# Designing a nanobody against a Dabb family protein

The target was a Dabb family protein from Bacteroidota.

Target sequence: MPSEQLPATKKSTDMKEPFVHAVYFWLKEPENLEARKKFEASIKAFIQQSAYVRSSHIGTPAPTSRPVIDSSYSYSLVVTFDSKEDQDKYQEEPVHLKFIEECKELWEKVVVYDSIVLGNEK

Starting nanobody, numbered sequentially rather than by an antibody scheme: QVQLQESGGGSVQAGGSLKLSCAASGRTSSILSMGWFRQAPGQDREFVATILWTGQPYYADSVKGRFTISRDNAKNTGYLQMNSLKPEDTAVYYCAAGHRFGGYSEGEYKYWGQGTQVTVSS

Co-folded model of the target and the binder:
Amino acid sequence: MPSEQLPATKKSTDMKEPFVHAVYFWLKEPENLEARKKFEASIKAFIQQSAYVRSSHIGTPAPTSRPVIDSSYSYSLVVTFDSKEDQDKYQEEPVHLKFIEECKELWEKVVVYDSIVLGNEK
Amino acid sequence: QVQLQESGGGSVQAGGSLKLSCAASGRTSSILSMGWFRQAPGQDREFVATILWTGQPYYADSVKGRFTISRDNAKNTGYLQMNSLKPEDTAVYYCAAGHRFGGYSEGEYKYWGQGTQVTVSS
């Protein structure tokens, strides 16, 4: 019996959510363990409690070293939303305001990249 | 949760200077940015300047080199020093504040003052 050559089920590599909010944080004192513990606890609680975040990734610089890699940040946050409107609501959530109040004095610099899935520019 | 009160508006001849103040009260620890917008009669409200909690300022091209935005975190007060004023600077100036990392559009700011009139005569 010839083996049926199943079509390769093309695994979708696309995120389901059209809106991506990527944030990179530089701490004023990146080697301060108390500051890092405070930031980590606060950001984890915030993201876990958000009503609008669909997917999240909280990280530190990966161990890669090429001229095009900027690994100078302390933490990254990548979160996804169903829409720009949901991202706007996320910004106003009480848990987001609490995160700001707890952590803003720890940050030296913040950089944000907001993007929308290709082909859905609204 | 945050109230903003502008002061310092008035009339001045072209080439003169004015300093606007914006006093914030309420839950000010949640504010990441404070900015100024202006609206002349028959015009849309336009961005003038914003300052992040870090002290980093950003300016509209039309005011660069003439206006300086600053803040005093201890007093929860922002300032707009306006030098070399021109008749086209005549407008109602609005203080704005928000929970975002700044922005050039009014939608990035949740809280607004009542406005203060600036009139520059030739």

All structures and binding outcomes described here were computed, not measured.

## 1. Candidate S29Y

The binder's Ser29, in CDR1, lay against the target's Glu101 and hydrogen-bonded to it, while its backbone bonded to Lys104. Applied to the starting design, S29Y yielded a far looser predicted binder. The candidate could not be placed reliably on the target, perhaps because a bulky ring did not fit where a small hydroxyl had served. The starting design remained the incumbent.

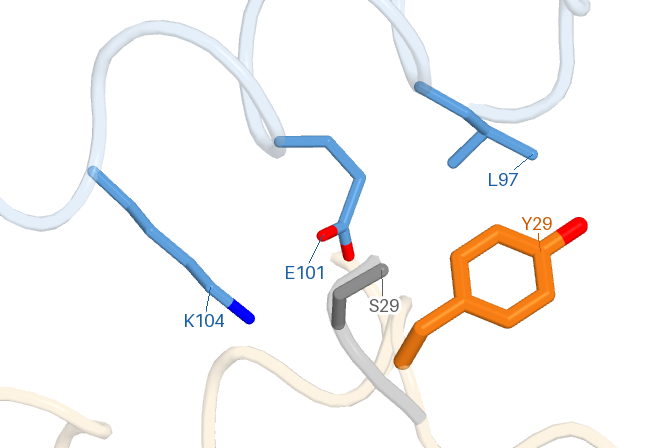
The S29Y swap, with the old side chain in gray, the new one in orange and the target's Leu97, Glu101 and Lys104 in blue. Dashes in these pictures mark polar contacts in a single prediction; the text goes by what most predictions agree on, which may be fewer bonds.

## 2. Candidate S30T

Next along CDR1, Ser30 rested on the target's helical residues Leu97 and Glu101. S30T made predicted binding stronger, and this candidate became the incumbent. Thr30 kept both partners, although the binder's Arg27 lost its contact with Leu97. Threonine retains the hydroxyl and adds a methyl group, which may have filled the space against the helix more snugly.

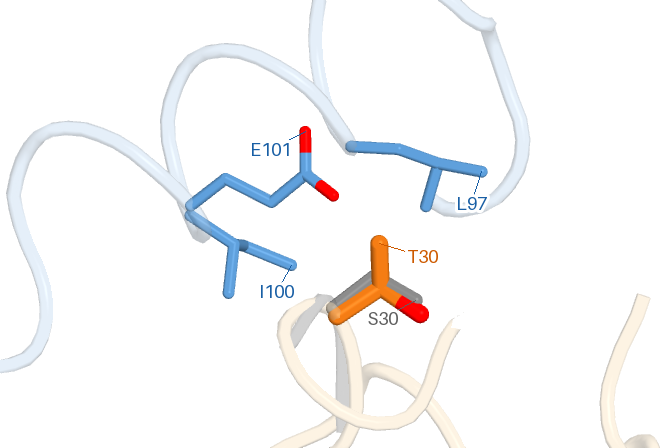
S30T beside the target's Leu97, Ile100 and Glu101.

## 3. Candidate W53L

In CDR2, Trp53 hydrogen-bonded to the backbone of the target's Lys104 and pressed against Lys104, Trp107 and Val110. With W53L, the binder was expected to bind far less avidly than the incumbent, so Trp53 stayed. No trustworthy bound arrangement emerged. Leucine is hydrophobic, but it lacks both the broad face and the hydrogen-bond donor of the indole ring, and either loss could have mattered.

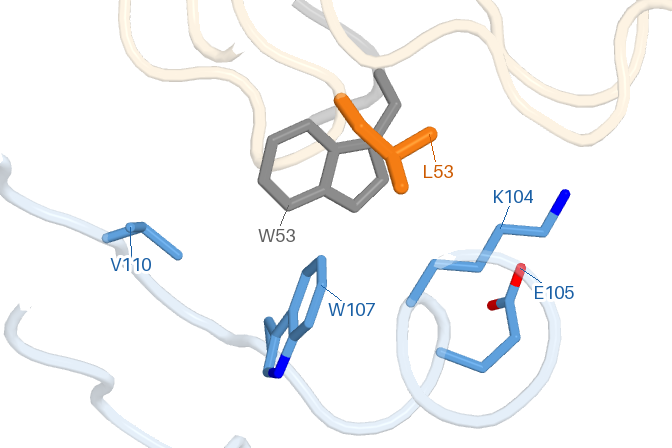
W53L with the target's Lys104, Glu105, Trp107 and Val110.

## 4. Candidate W53N

W53N put a small polar amide in place of the same tryptophan, which spanned the target's Lys104, Trp107 and Val110. The prediction: a worse binder, and the swap was dropped.

Asn53 kept the hydrogen bond to the Lys104 backbone and added one to Trp107, but the tryptophan's packing was gone. Elsewhere, the binder's Thr54 gained contact with the target's Glu108, and the binder's Phe101 lost contact with Val112. Hydrogen bonds apparently could not replace a large aromatic surface.

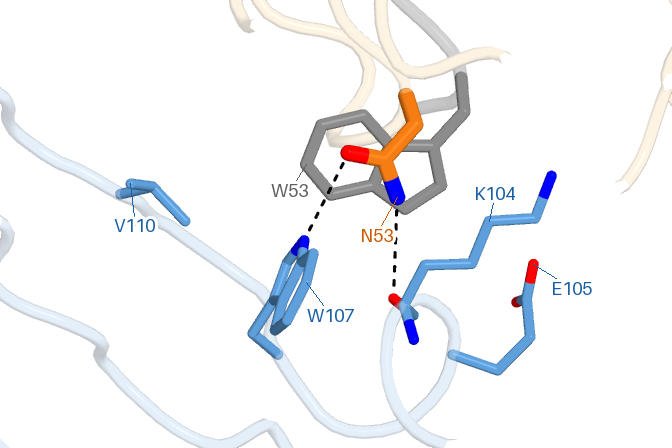
W53N near the target's Lys104, Glu105, Trp107 and Val110.

## 5. Candidate R100H

The binder's Arg100, in CDR3, lay along the target's Asp88 and Gln91 and formed a salt bridge with Asp88. Once R100H was made, the binder was predicted to grip more loosely than the incumbent, which was retained. His100 touched Gln91 and hydrogen-bonded to it but no longer reached Asp88. Histidine is shorter and usually uncharged, so the missing salt bridge was the likely cost.

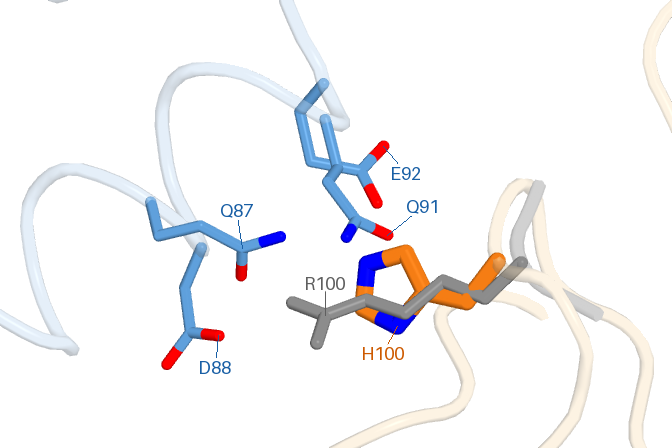
R100H with the target's Gln87, Asp88, Gln91 and Glu92.

## 6. Candidate H99N

His99, also in CDR3, leaned on the target's Leu97. The H99N variant was predicted to be strongly affinity-lowering and was set aside. Its position on the target was too uncertain for new contacts to be assigned. The histidine ring may have supported the interface or the loop in a way that a smaller amide could not.

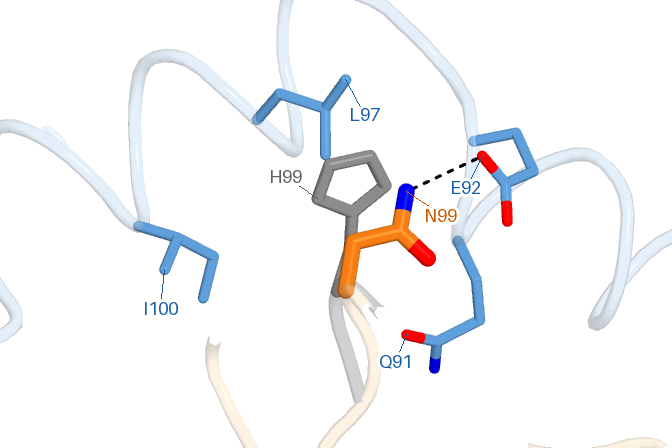
H99N near the target's Gln91, Glu92, Leu97 and Ile100.

## 7. Candidate L32M

Leu32 of CDR1 nestled against the target's Ile100 and Lys104. L32M, applied to the incumbent, yielded a looser binder in the prediction and was not kept. Met32 held both contacts and also reached the target's Trp107, so the contacts alone did not explain the decline. Branched leucine possibly matched the site better than methionine, whose flexible chain gives up more freedom on binding.

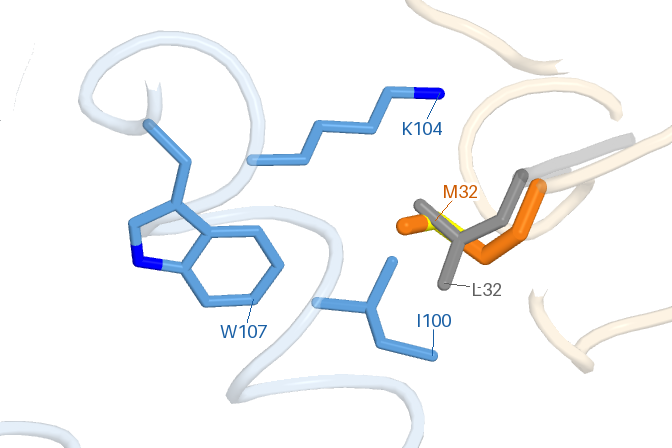
L32M beside the target's Ile100, Lys104 and Trp107.

## 8. Candidate T54N

Thr54 in CDR2 only grazed the target's Glu108, a strand residue. T54N made computed binding stronger, and it joined S30T in the incumbent. Asn54 formed a hydrogen bond to the backbone of Glu108. An asparagine amide extends farther than a threonine hydroxyl, and that reach probably turned a marginal contact into a useful one.

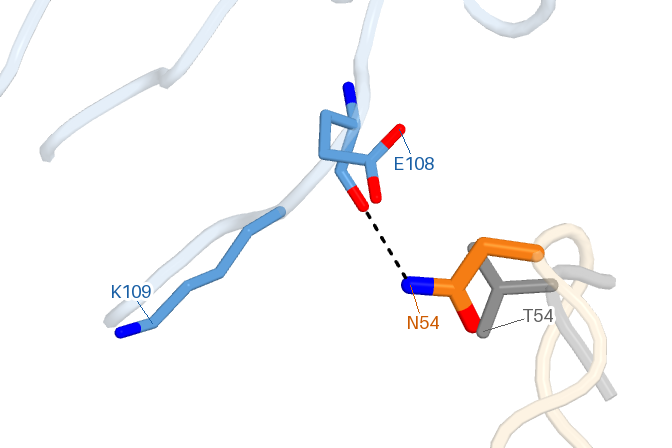
T54N next to the target's Glu108 and Lys109.

## 9. Candidate F101N

The binder's Phe101, in CDR3, covered a hydrophobic patch made of the target's Trp107, Val110 and Val112. With F101N, the nanobody was predicted to bind much less avidly, and the incumbent stood. Asn101 merely brushed the two valines and lost Trp107 altogether. A small polar group presumably could not bury this greasy surface as the phenyl ring had.

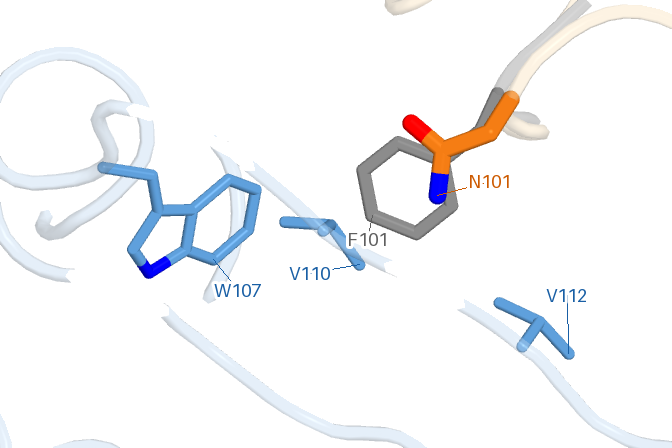
F101N with the target's Trp107, Val110 and Val112.

## 10. Candidate K110T

K110T replaced the binder's Lys110, a CDR3 residue that formed a salt bridge with the target's Glu92. The computed result: a better binder, which became the incumbent and carried S30T and T54N with it.

Thr110 sat against Glu92 and hydrogen-bonded to it, while the binder's His99 gave up a contact with that glutamate. Salt bridges made by flexible lysines often contribute little at a protein surface, so a short side chain making a close hydrogen bond may have been worth more.

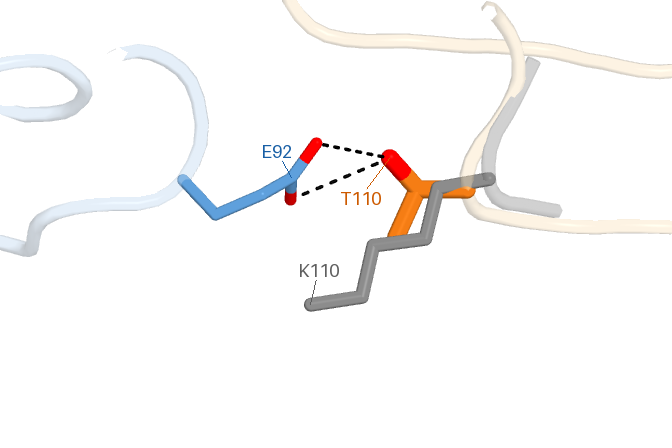
K110T beside the target's Glu92.

## 11. Candidate I31L

Ile31 in CDR1 engaged the target only through a hydrogen bond from its own backbone to Lys104. Once I31L was made, the modelled binder gripped about as tightly as the incumbent, which kept its place. Leu31 made the same backbone bond. The exchange probably mattered little because the two side chains are alike and neither touched the target.

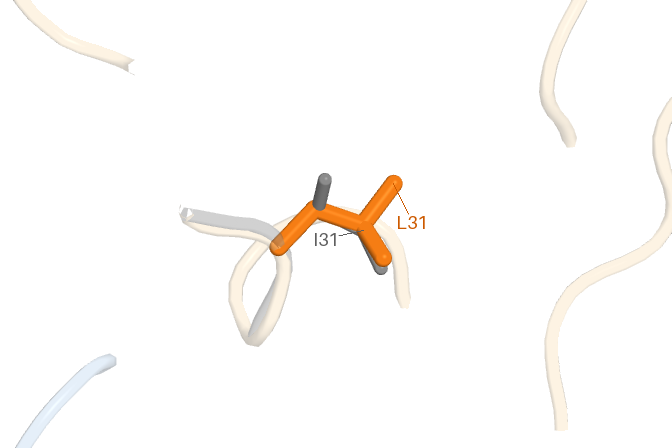
The I31L swap, with no target residue close enough to be drawn.

## 12. Candidate W53L

W53L was tried again, now with T54N and K110T present. In this incumbent, Trp53 bonded to the backbone of the target's Lys104 and lay across Lys104, Trp107, Lys109 and Val110. The variant was computed to be sharply affinity-lowering and was discarded.

Leu53 touched only Lys104 and made no hydrogen bond. The binder's Leu32 picked up the target's Trp107, but its Phe101 slipped off Val112. Together with W53N, this suggested that the site called for both the breadth and the donor of tryptophan.

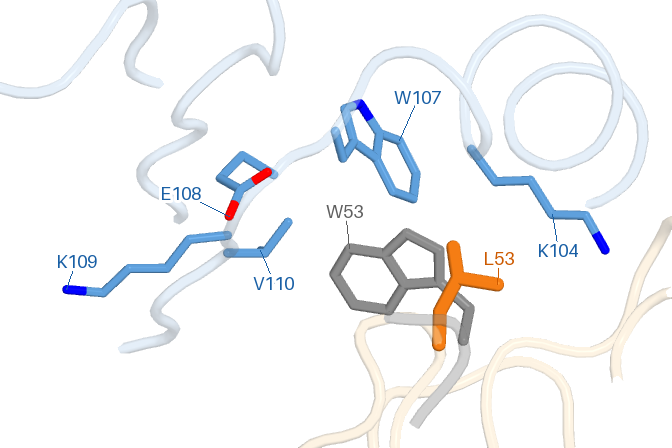
W53L among the target's Lys104, Trp107, Glu108, Lys109 and Val110.

## 13. Candidate L32F

L32F introduced an aromatic ring where the binder's Leu32 met the target's Ile100 and Lys104. The swap yielded a far looser predicted binder, so leucine was retained. No dependable complex was obtained. The larger, rigid ring may have crowded the site, which would fit the hint from methionine that shape mattered here beyond hydrophobicity.

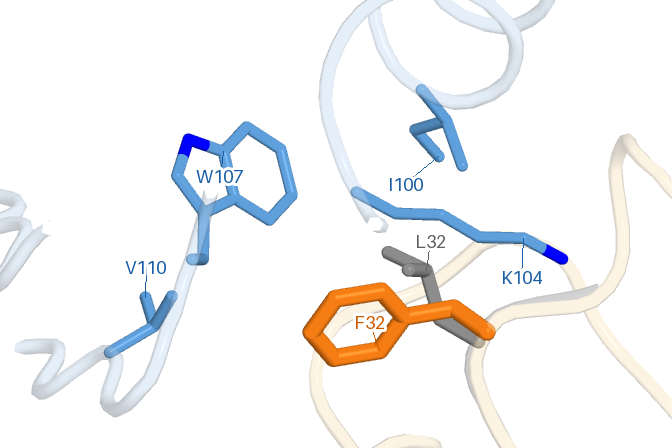
L32F near the target's Ile100, Lys104, Trp107 and Val110.

## 14. Candidate H99N

H99N was repeated on the updated incumbent, whose His99 still rested on the target's Leu97. The swap made predicted binding much weaker and was not carried forward. This time Asn99 could be placed, and it also lay against Leu97, so the contacts left the loss unexplained. Both attempts were consistent with a role for the histidine ring that an amide could not fill.

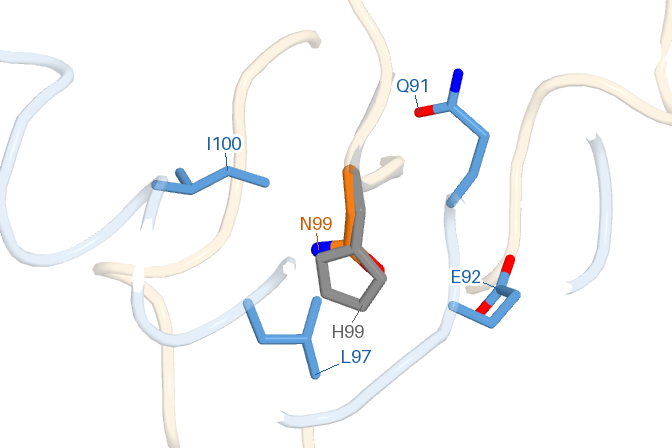
H99N with the target's Gln91, Glu92, Leu97 and Ile100.

## 15. Candidate T30N

The binder's Thr30, introduced earlier, sat against the target's Leu97 and Glu101. With T30N, the binder was expected to bind far less avidly, and threonine stayed. Asn30 kept Leu97 but touched Ile100 instead of Glu101. Serine and threonine had both met Glu101, so a compact hydroxyl-bearing side chain seemed to suit this part of the helix better than a longer amide.

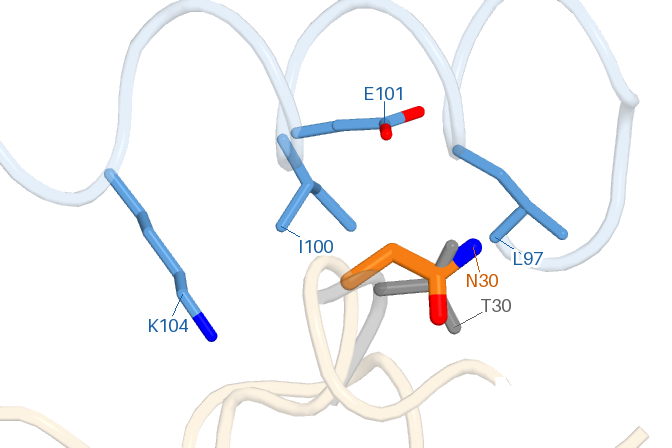
T30N beside the target's Leu97, Ile100, Glu101 and Lys104.

## 16. Candidate I31E

I31E placed a negative charge at the binder's Ile31, whose only link to the target was its backbone bond to Lys104. The prediction: a much worse binder, leaving the incumbent unchanged. The candidate found no convincing position on the target. Since leucine had been tolerated, a hydrophobic residue here may have helped to shape CDR1, or the new charge may have been repelled by nearby target glutamates.

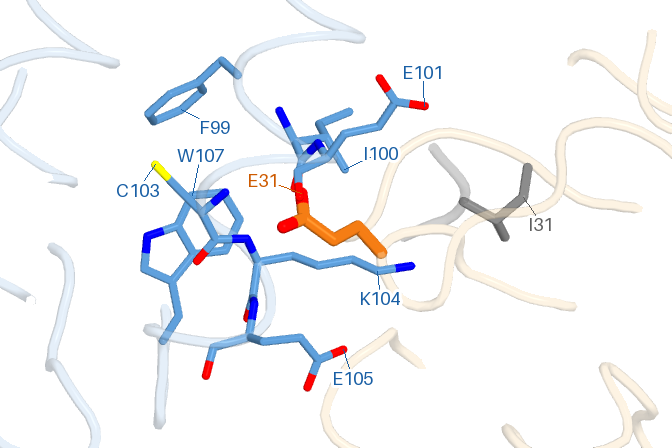
I31E laid onto the earlier design's pose, with target residues including Ile100, Glu101, Lys104, Glu105 and Trp107.

## 17. Candidate L32Q

The binder's Leu32 offered a nonpolar surface to the target's Ile100 and Lys104. Once L32Q was made, the predicted grip was far looser than the incumbent's, and the swap was rejected. The bound geometry was too uncertain to interpret. Glutamine has neither the shape nor the hydrophobicity of leucine, and burying its amide beside Ile100 would probably have been costly.

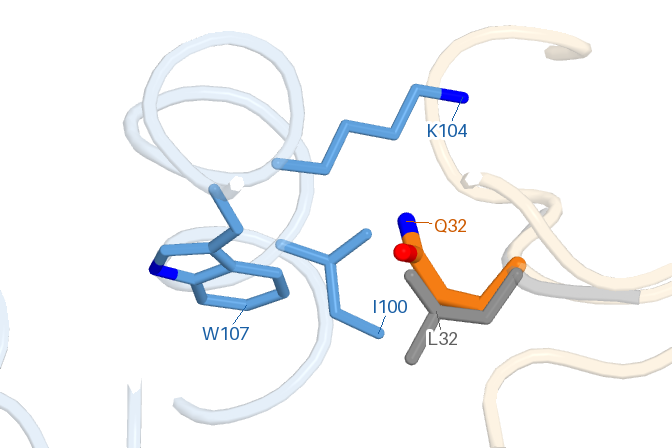
L32Q laid onto the earlier design's pose, with the target's Ile100, Lys104 and Trp107.

## The final design

The best design carried S30T, T54N and K110T, one swap in each CDR. It was predicted to bind far better than the starting nanobody, and its interface was modelled with confidence.

Final sequence: QVQLQESGGGSVQAGGSLKLSCAASGRTSTILSMGWFRQAPGQDREFVATILWNGQPYYADSVKGRFTISRDNAKNTGYLQMNSLKPEDTAVYYCAAGHRFGGYSEGEYTYWGQGTQVTVSS

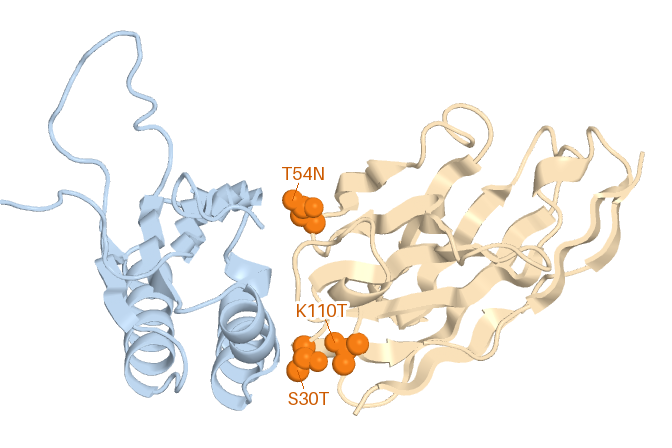
The whole final complex, with the target in pale blue, the binder in pale orange and the side chains that differ from the start as orange spheres.

## What this target wants from a binder

The predictions favored aromatic side chains over the target's hydrophobic patch around Trp107 and Val110. The binder's Trp53 covered it while bonding to the Lys104 backbone, and its Phe101 extended the cover to Val112.

Along the target's helix from Leu97 to Lys104, they favored a close fit: a small serine at binder position 29, threonine at 30, leucine at 32 and histidine at 99. Position 31 bonded through its backbone and accepted either isoleucine or leucine. The binder's Arg27 formed a salt bridge with Glu101, though no swap tested its value.

Among the other polar contacts, the predictions favored arginine at binder position 100 to pair with the target's Asp88, asparagine at 54 to reach the Glu108 backbone, and threonine at 110 to bond with Glu92.

They disfavored smaller, nonaromatic residues at binder positions 53, 99 and 101, aromatic bulk at 29 or 32, an amide at 30 or 32, and glutamate at 31. Methionine at 32 and histidine at 100 were also swaps to avoid, although their predicted cost was smaller.